The target is the NAD(P)H-binding protein from Limosilactobacillus ingluviei.

Target sequence: MSKKMVILGAAGQIARQLTVRLLAETDLNLVLYGRHVSQRLARWAANDRVTLVDGDFQDQARLQAALVGTDWSI

Starting minibinder: QISKELKKEAKKFAKEAAKEAKKSGKKVKYDSSKYPNFSFKYLELSYKDGIFLLKIEFKKSNISVNAEIDSEDDLVAVIQALLVFDPNN

A model of the two together, with the target as the first chain:
Amino acid sequence: MSKKMVILGAAGQIARQLTVRLLAETDLNLVLYGRHVSQRLARWAANDRVTLVDGDFQDQARLQAALVGTDWSI
Amino acid sequence: QISKELKKEAKKFAKEAAKEAKKSGKKVKYDSSKYPNFSFKYLELSYKDGIFLLKIEFKKSNISVNAEIDSEDDLVAVIQALLVFDPNN
């Protein structure tokens, strides 16, 4: 089972560098969460290990959903 | 109710962790031994140049979190959301 990492504030300077390294050096599945990340991180939209989620940090339900991965819910 | 009290405790923890990270200037580390009711196995927090770097590993999942957060209010909201949450439920 592949491990999953959720990166919050994913368009930030440090987070962008981390994303490049993780995709190159690991087999992690990444959820990239933040404001406008679907636009700002569009370079990753075609990568099948990357999920882009637009949201802010005050939306607690969306944060929790990003961790769970709704693909398995009934 | 229990989840409400746990949310209150998570908010208090987040504020104290932010204070300690700012004061220390170094990486501050927490494990589940002192906080058995929270979802994390391991939590790191640092603060430098207006940026919080947060790392969480959870007890019951293969999920980890790395966060780059530029306000204490956002940090509190994130920690509160994630520490009362069991990603396997």
């Amino acid at each position: 089972m592949s491990k999953k990492m959720v990166i919050l504030g994913a368009a930030g300077q440090i987070a962008r560098q981390l994303t490049v390294r993780l995709l190159a050096e690991t087999d992690l599945n990444l959820v990239l969460y933040g404001r406008h990340v679907s636009q700002r991180l569009a370079r990753w939209a075609a990568n099948d290990r990357v999920t882009l989620v637009d949201g802010d940090f005050q939306d607690q339900a969306r944060l929790q959903a990003a961790l769970v991965g709704t693909d398995w819910s009934i | 109710q229990i989840s409400k009290e746990l949310k209150k405790e998570a908010k208090k923890f987040a504020k104290e962790a932010a204070k300690e990270a700012k004061k220390s200037g170094k990486k501050v580390k927490y494990d589940s031994s002192k906080y058995p009711n929270f979802s994390f196995k391991y939590l790191e927090l640092s603060y430098k140049d207006g940026i919080f770097l947060l790392k969480i590993e959870f007890k019951k999942s293969n999920i980890s979190v790395n966060a780059e957060i530029d306000s204490e209010d956002d940090l509190v909201a994130v920690i509160q959301a994630l520490l009362v949450f069991d990603p396997n439920n």

All structures and changes in binding described here are computed predictions, not measurements.

The first step changes the binder's A67→L and A77→D, and it scores far below the starting design. A67, in strand 4, rests against the target's L8, while A77, in helix 2, touches the target's Q58 and hydrogen bonds through its backbone to Q60. The variant has no reliable pose, so added bulk or charge at these close contacts is only a possible cause.

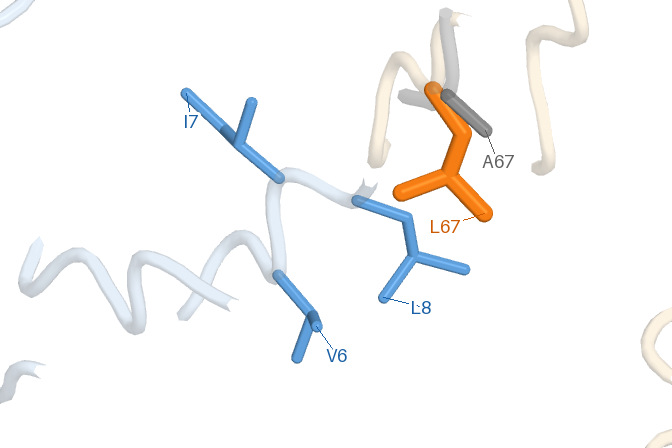
A67→L, overlaid on the earlier pose near the target's V6, I7 and L8, with the old side chain gray, the new one orange and target residues blue. These views use one predicted model apiece and draw its polar contacts as dashes; the text counts only contacts that most of the models share.

V65→K with D74→L is computed to be strongly unfavorable. V65, in strand 4, meets the target's L8, and D74, in helix 2, lies against the target's F57 and hydrogen bonds to Q58. Again the binder cannot be placed with confidence. Lysine brings charge to a greasy contact and leucine cannot form a side-chain hydrogen bond, so either could be responsible.

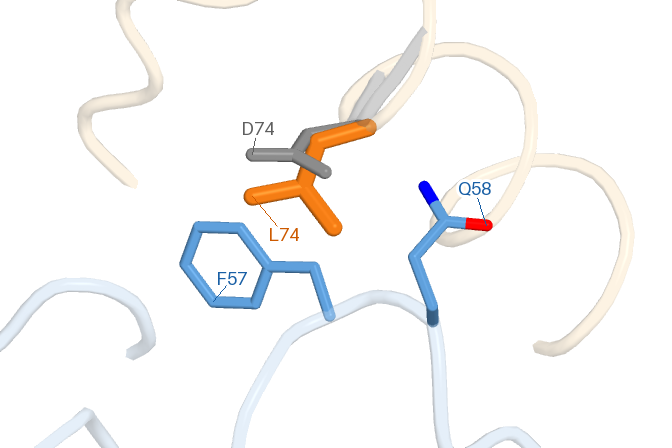
D74→L, overlaid on the earlier pose beside the target's F57 and Q58.

Next come F58→Y and D73→K, which score above the start and become the baseline. In strand 3, tyrosine keeps phenylalanine's contact with the target's L67. In helix 2, lysine retains the backbone hydrogen bond to the target's Q58 and also leans against that residue. Its long aliphatic stem may help, though the two changes cannot be separated.

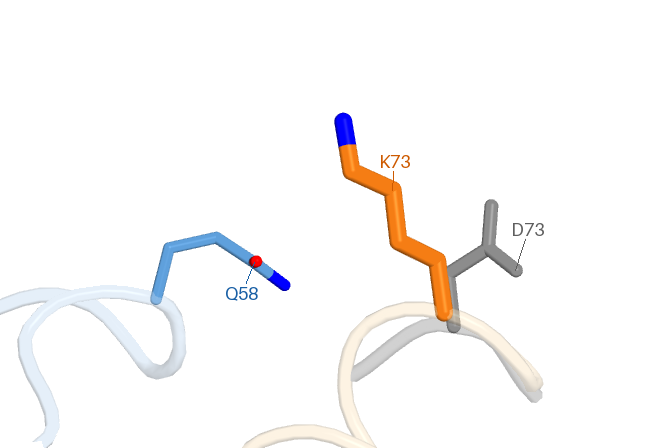
D73→K beside the target's Q58.

Changing A81→L and F85→M puts the design far below the baseline. At 81, in helix 2, leucine still touches the target's Q60 and L63, but the backbone hydrogen bond to Q64 gives way to simple contact. Methionine, in the following loop, loses the ring's reach to the target's V68. The binder's Y58 and I63 also leave the target's L67, suggesting a disturbed fit across this patch.

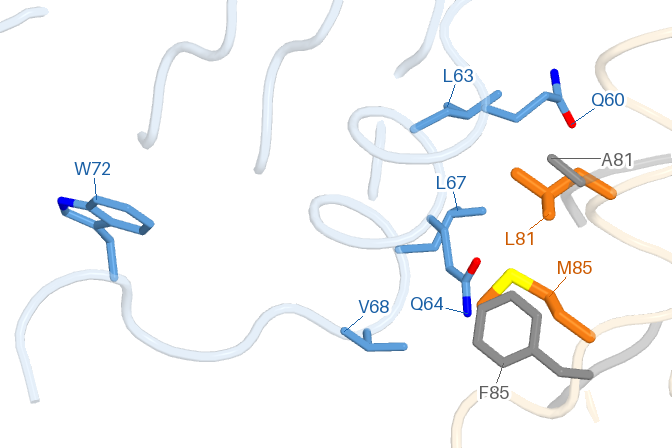
A81→L and F85→M among the target's Q60, L63, Q64, L67 and V68.

S64→A with L82→V scores about level with the baseline, which stays in place. Position 64, in strand 4, bonds to the target's K4 and V6 through its backbone, which alanine does equally well. Valine, in helix 2, still reaches the target's L67. The binder's Y58, I63 and V65 lose touch with that leucine, at no evident net cost.

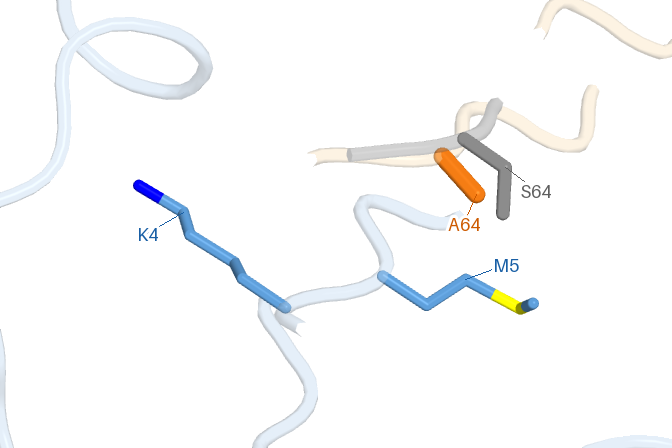
S64→A near the target's K4 and M5.

The pair N66→H and A77→I is computed to be highly unfavorable. In strand 4, histidine keeps the backbone bonds to the target's V6 and L8 and the contact with L18, but loses M5. Isoleucine adds contact with the target's Q60, yet the binder's K73 parts from Q58 and its V78 from L8. A larger residue at 77 may be displacing helix 2.

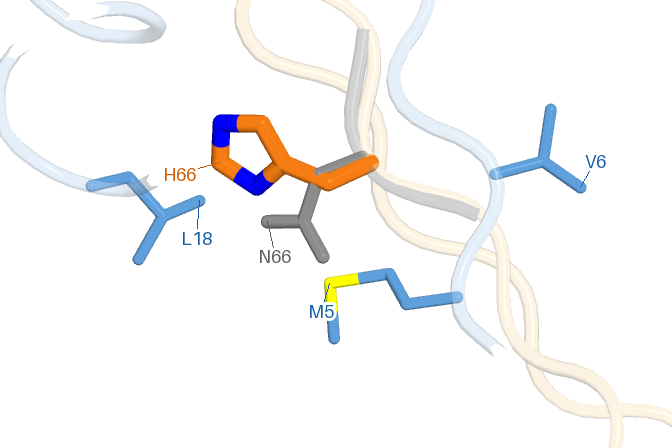
N66→H near the target's M5, V6 and L18.

With N62→D and A77→L, the design again scores far below the baseline. In the loop before strand 4, aspartate stays with the target's K3 and K4 but, lacking an amide donor, loses a hydrogen bond to the backbone of M1. Leucine at 77 newly reaches the target's F57, while the binder's K73 and D74 lose their bonds to Q58. Crowding at 77 would fit this step too.

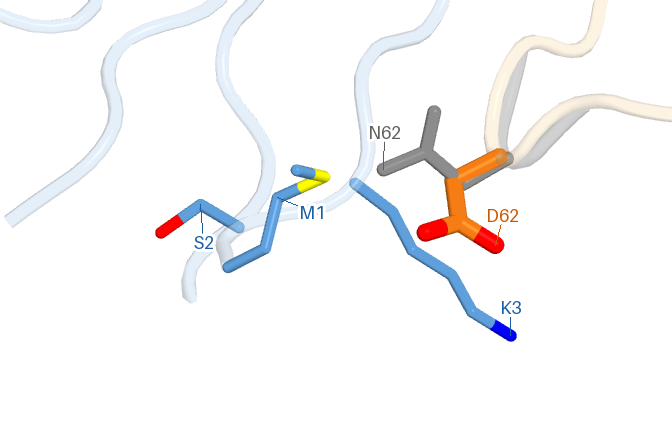
N62→D near the target's M1, S2 and K3.

Y58→L and L82→Q together are strongly unfavorable in the calculation. Both original residues touch the target's L67. Leucine at 58 makes no lasting contact, and polar glutamine at 82 only grazes it. The binder's I63 also leaves that leucine, and hydrogen bonds to the target's Q58 and Q60 disappear. Thinner hydrophobic cover over the target's L67 is a plausible contributor.

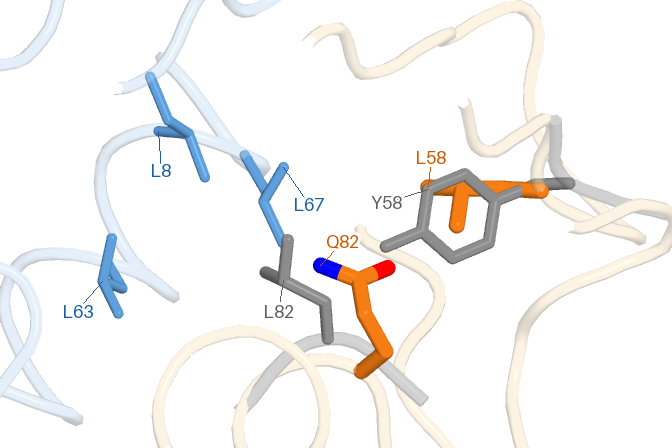
Y58→L and L82→Q around the target's L8, L63 and L67.

N66→D plus L82→A scores below the baseline. Aspartate preserves asparagine's contacts, but sets a charge beside the target's nonpolar M5 and L18. Alanine hardly reaches the target's L67, and the binder's Y58 and I63 lose it. The binder's A81 gains a hydrogen bond to the target's Q60 as its Q80 loses one. Since valine was tolerated at 82, alanine may be too short, although the new charge could also matter.

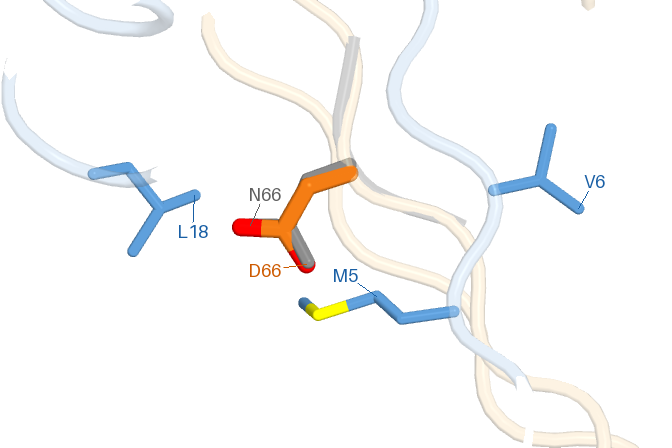
N66→D near the target's M5, V6 and L18.

A77→N and A81→P prove very unfavorable in the prediction. Asparagine keeps the backbone bond to the target's Q60 but loses Q58. Proline touches only the target's Q60, giving up L63 and the bond to Q64, and the binder's I63 loses the target's K4 and L67. Proline lacks a backbone NH and may distort helix 2.

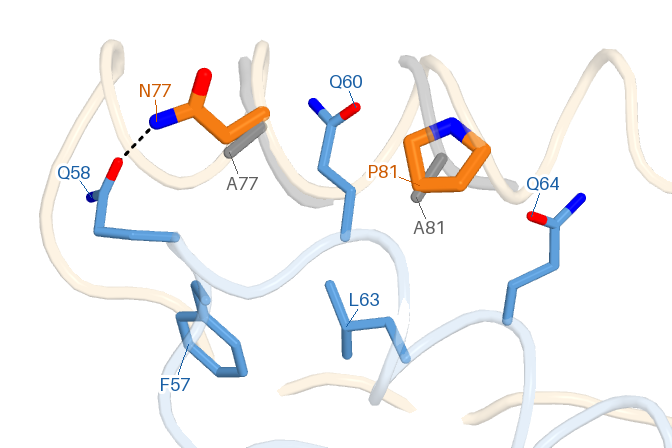
A77→N and A81→P near the target's F57, Q58, Q60, L63 and Q64.

A81→E combined with P87→E also scores far below the baseline. Glutamate at 81 lies against the target's Q60 and L63 without the bond to Q64, and glutamate at 87 loses the loop proline's contact with the target's L67. A new hydrogen bond from the binder's K7 to the target's Q60 comes with losses at L67 and Q58. Each replacement of A81 has cost the Q64 bond, which suggests that alanine lets the helix sit close.

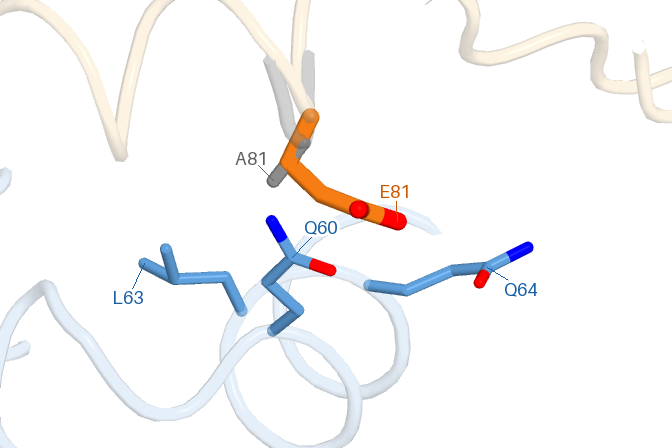
A81→E near the target's Q60, L63 and Q64.

K60→N and N66→F are computed to be favorable, and both enter the baseline. The binder's loop position 60 has no stable target contact before or after. Phenylalanine keeps the backbone bonds to the target's V6 and L8 and the contact with L18, while trading M5 for A15. A nonpolar ring plausibly suits this surface, though an indirect effect from position 60 remains possible.

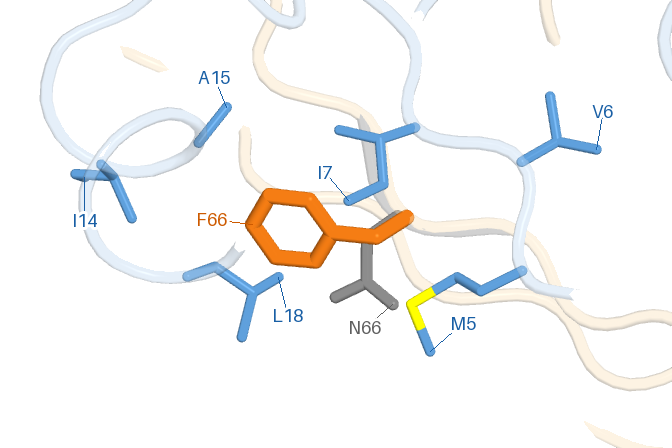
N66→F near the target's M5, V6, A15 and L18.

Making A67→Y and A77→D sends the design far below this baseline. No dependable pose emerges to compare with the alanines' contacts at the target's L8, Q58 and Q60. As in the first step, a larger residue at 67 accompanies aspartate at 77, so their effects remain entangled.

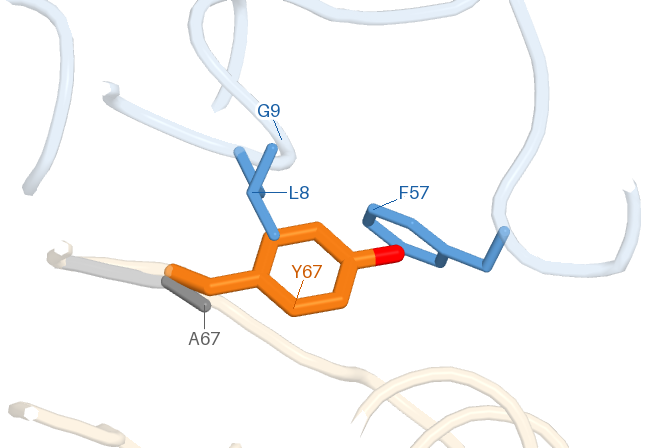
A67→Y, overlaid on the earlier pose near the target's L8, G9 and F57.

F66→N and K73→D restore two starting residues and are computed to be unfavorable. Asparagine regains the target's M5 but loses A15. Aspartate makes a backbone bond to the target's Q58 in place of lysine's contact with it. This supports keeping F66 and K73 together, without showing which matters more.

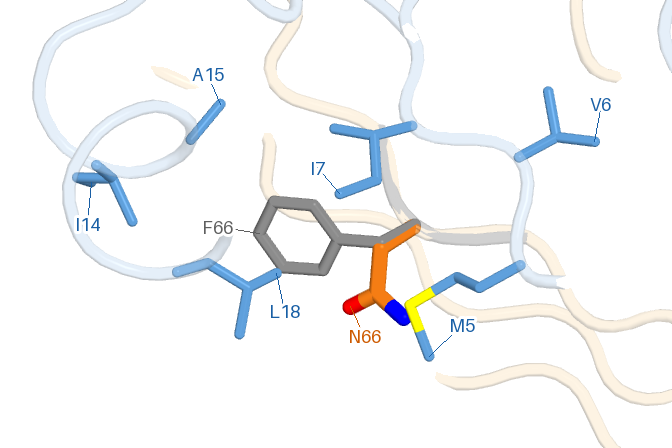
F66→N near the target's M5, V6, A15 and L18.

V78→L with F85→Y scores far below the baseline. In helix 2, leucine touches the target's L8 and F57 just as valine does. Tyrosine keeps the target's L67 and V68 but loses Q64, and the binder's V65 leaves L67. These modest shifts do not readily explain so large a drop, though a snug fit might leave little room for either addition.

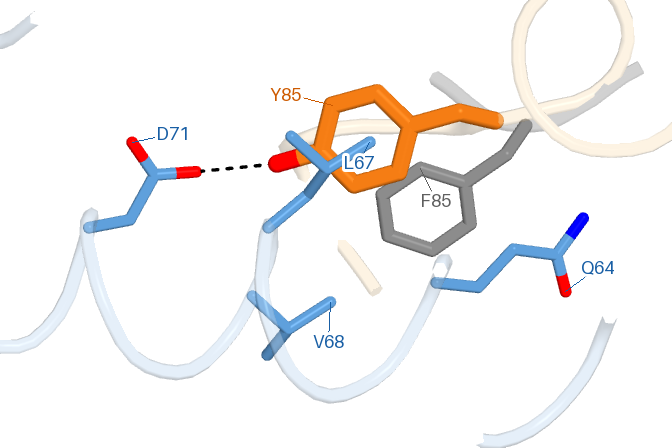
F85→Y near the target's Q64, L67, V68 and D71.

I2→P and I63→L score above the baseline and are kept. Binder position 2 makes no persistent target contact with either residue. At 63, in strand 4, isoleucine's contact with the target's L67 becomes leucine's contact with K4. The binder's V65 shifts from the target's L67 to V6, its Y58 loses L67, and its A81 loses the target's L63. The paired strands may settle better, but the contacts alone do not account for the gain.

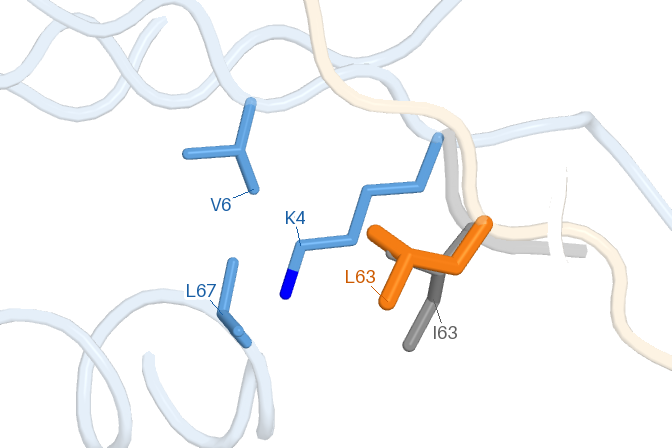
I63→L near the target's K4, V6 and L67.

This is the best design overall, carrying I2→P, F58→Y, K60→N, I63→L, N66→F and D73→K. It scores far above the start, and its predicted interface is confident.

Final sequence: QPSKELKKEAKKFAKEAAKEAKKSGKKVKYDSSKYPNFSFKYLELSYKDGIFLLKIEYKNSNLSVFAEIDSEKDLVAVIQALLVFDPNN

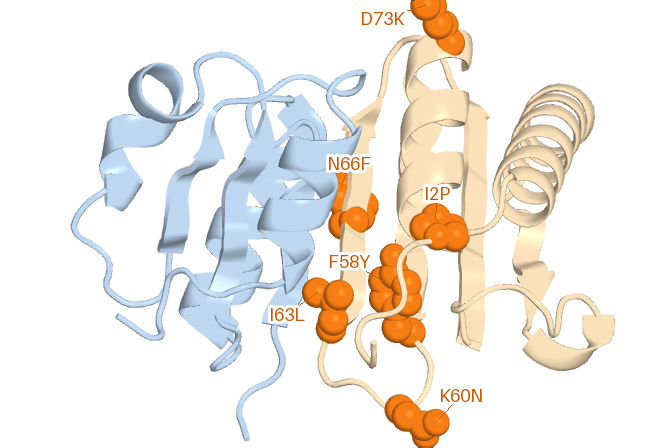
The final complex, with the target pale blue, the binder pale orange and side chains that differ from the start as orange spheres.

The predictions favor a binder that pairs with the target's strand, using the backbones of N62, S64, F66 and E68 to bond to the target's K4, V6 and L8. Along this edge they favor nonpolar side chains: L63 against the target's K4, V65 against V6 and L8, small A67 against L8, and F66 against A15 and L18. The binder's E68 hydrogen bonds to the backbone of the target's Q13, I14 and A15, while its L53 and I69 cover the target's I14 and F57, respectively. None of these three was varied.

On helix 2, the favored pattern is alanine at 77 and 81, valine at 78 against the target's F57, and polar D74 and Q80 bonding to the target's Q58 and Q60. K73 is retained, although it has no steady contact in the final model. A medium-sized hydrophobic residue at 82 and phenylalanine at 85 cover the target's L67, with the ring also reaching Q64 and V68.

Because every step paired two changes, the cautions for single positions are inferences. The predictions argue against enlarging the binder's alanines at 67, 77 and 81, putting proline within helix 2, placing charge against the target's nonpolar surfaces, and replacing L82 with a tiny or polar residue.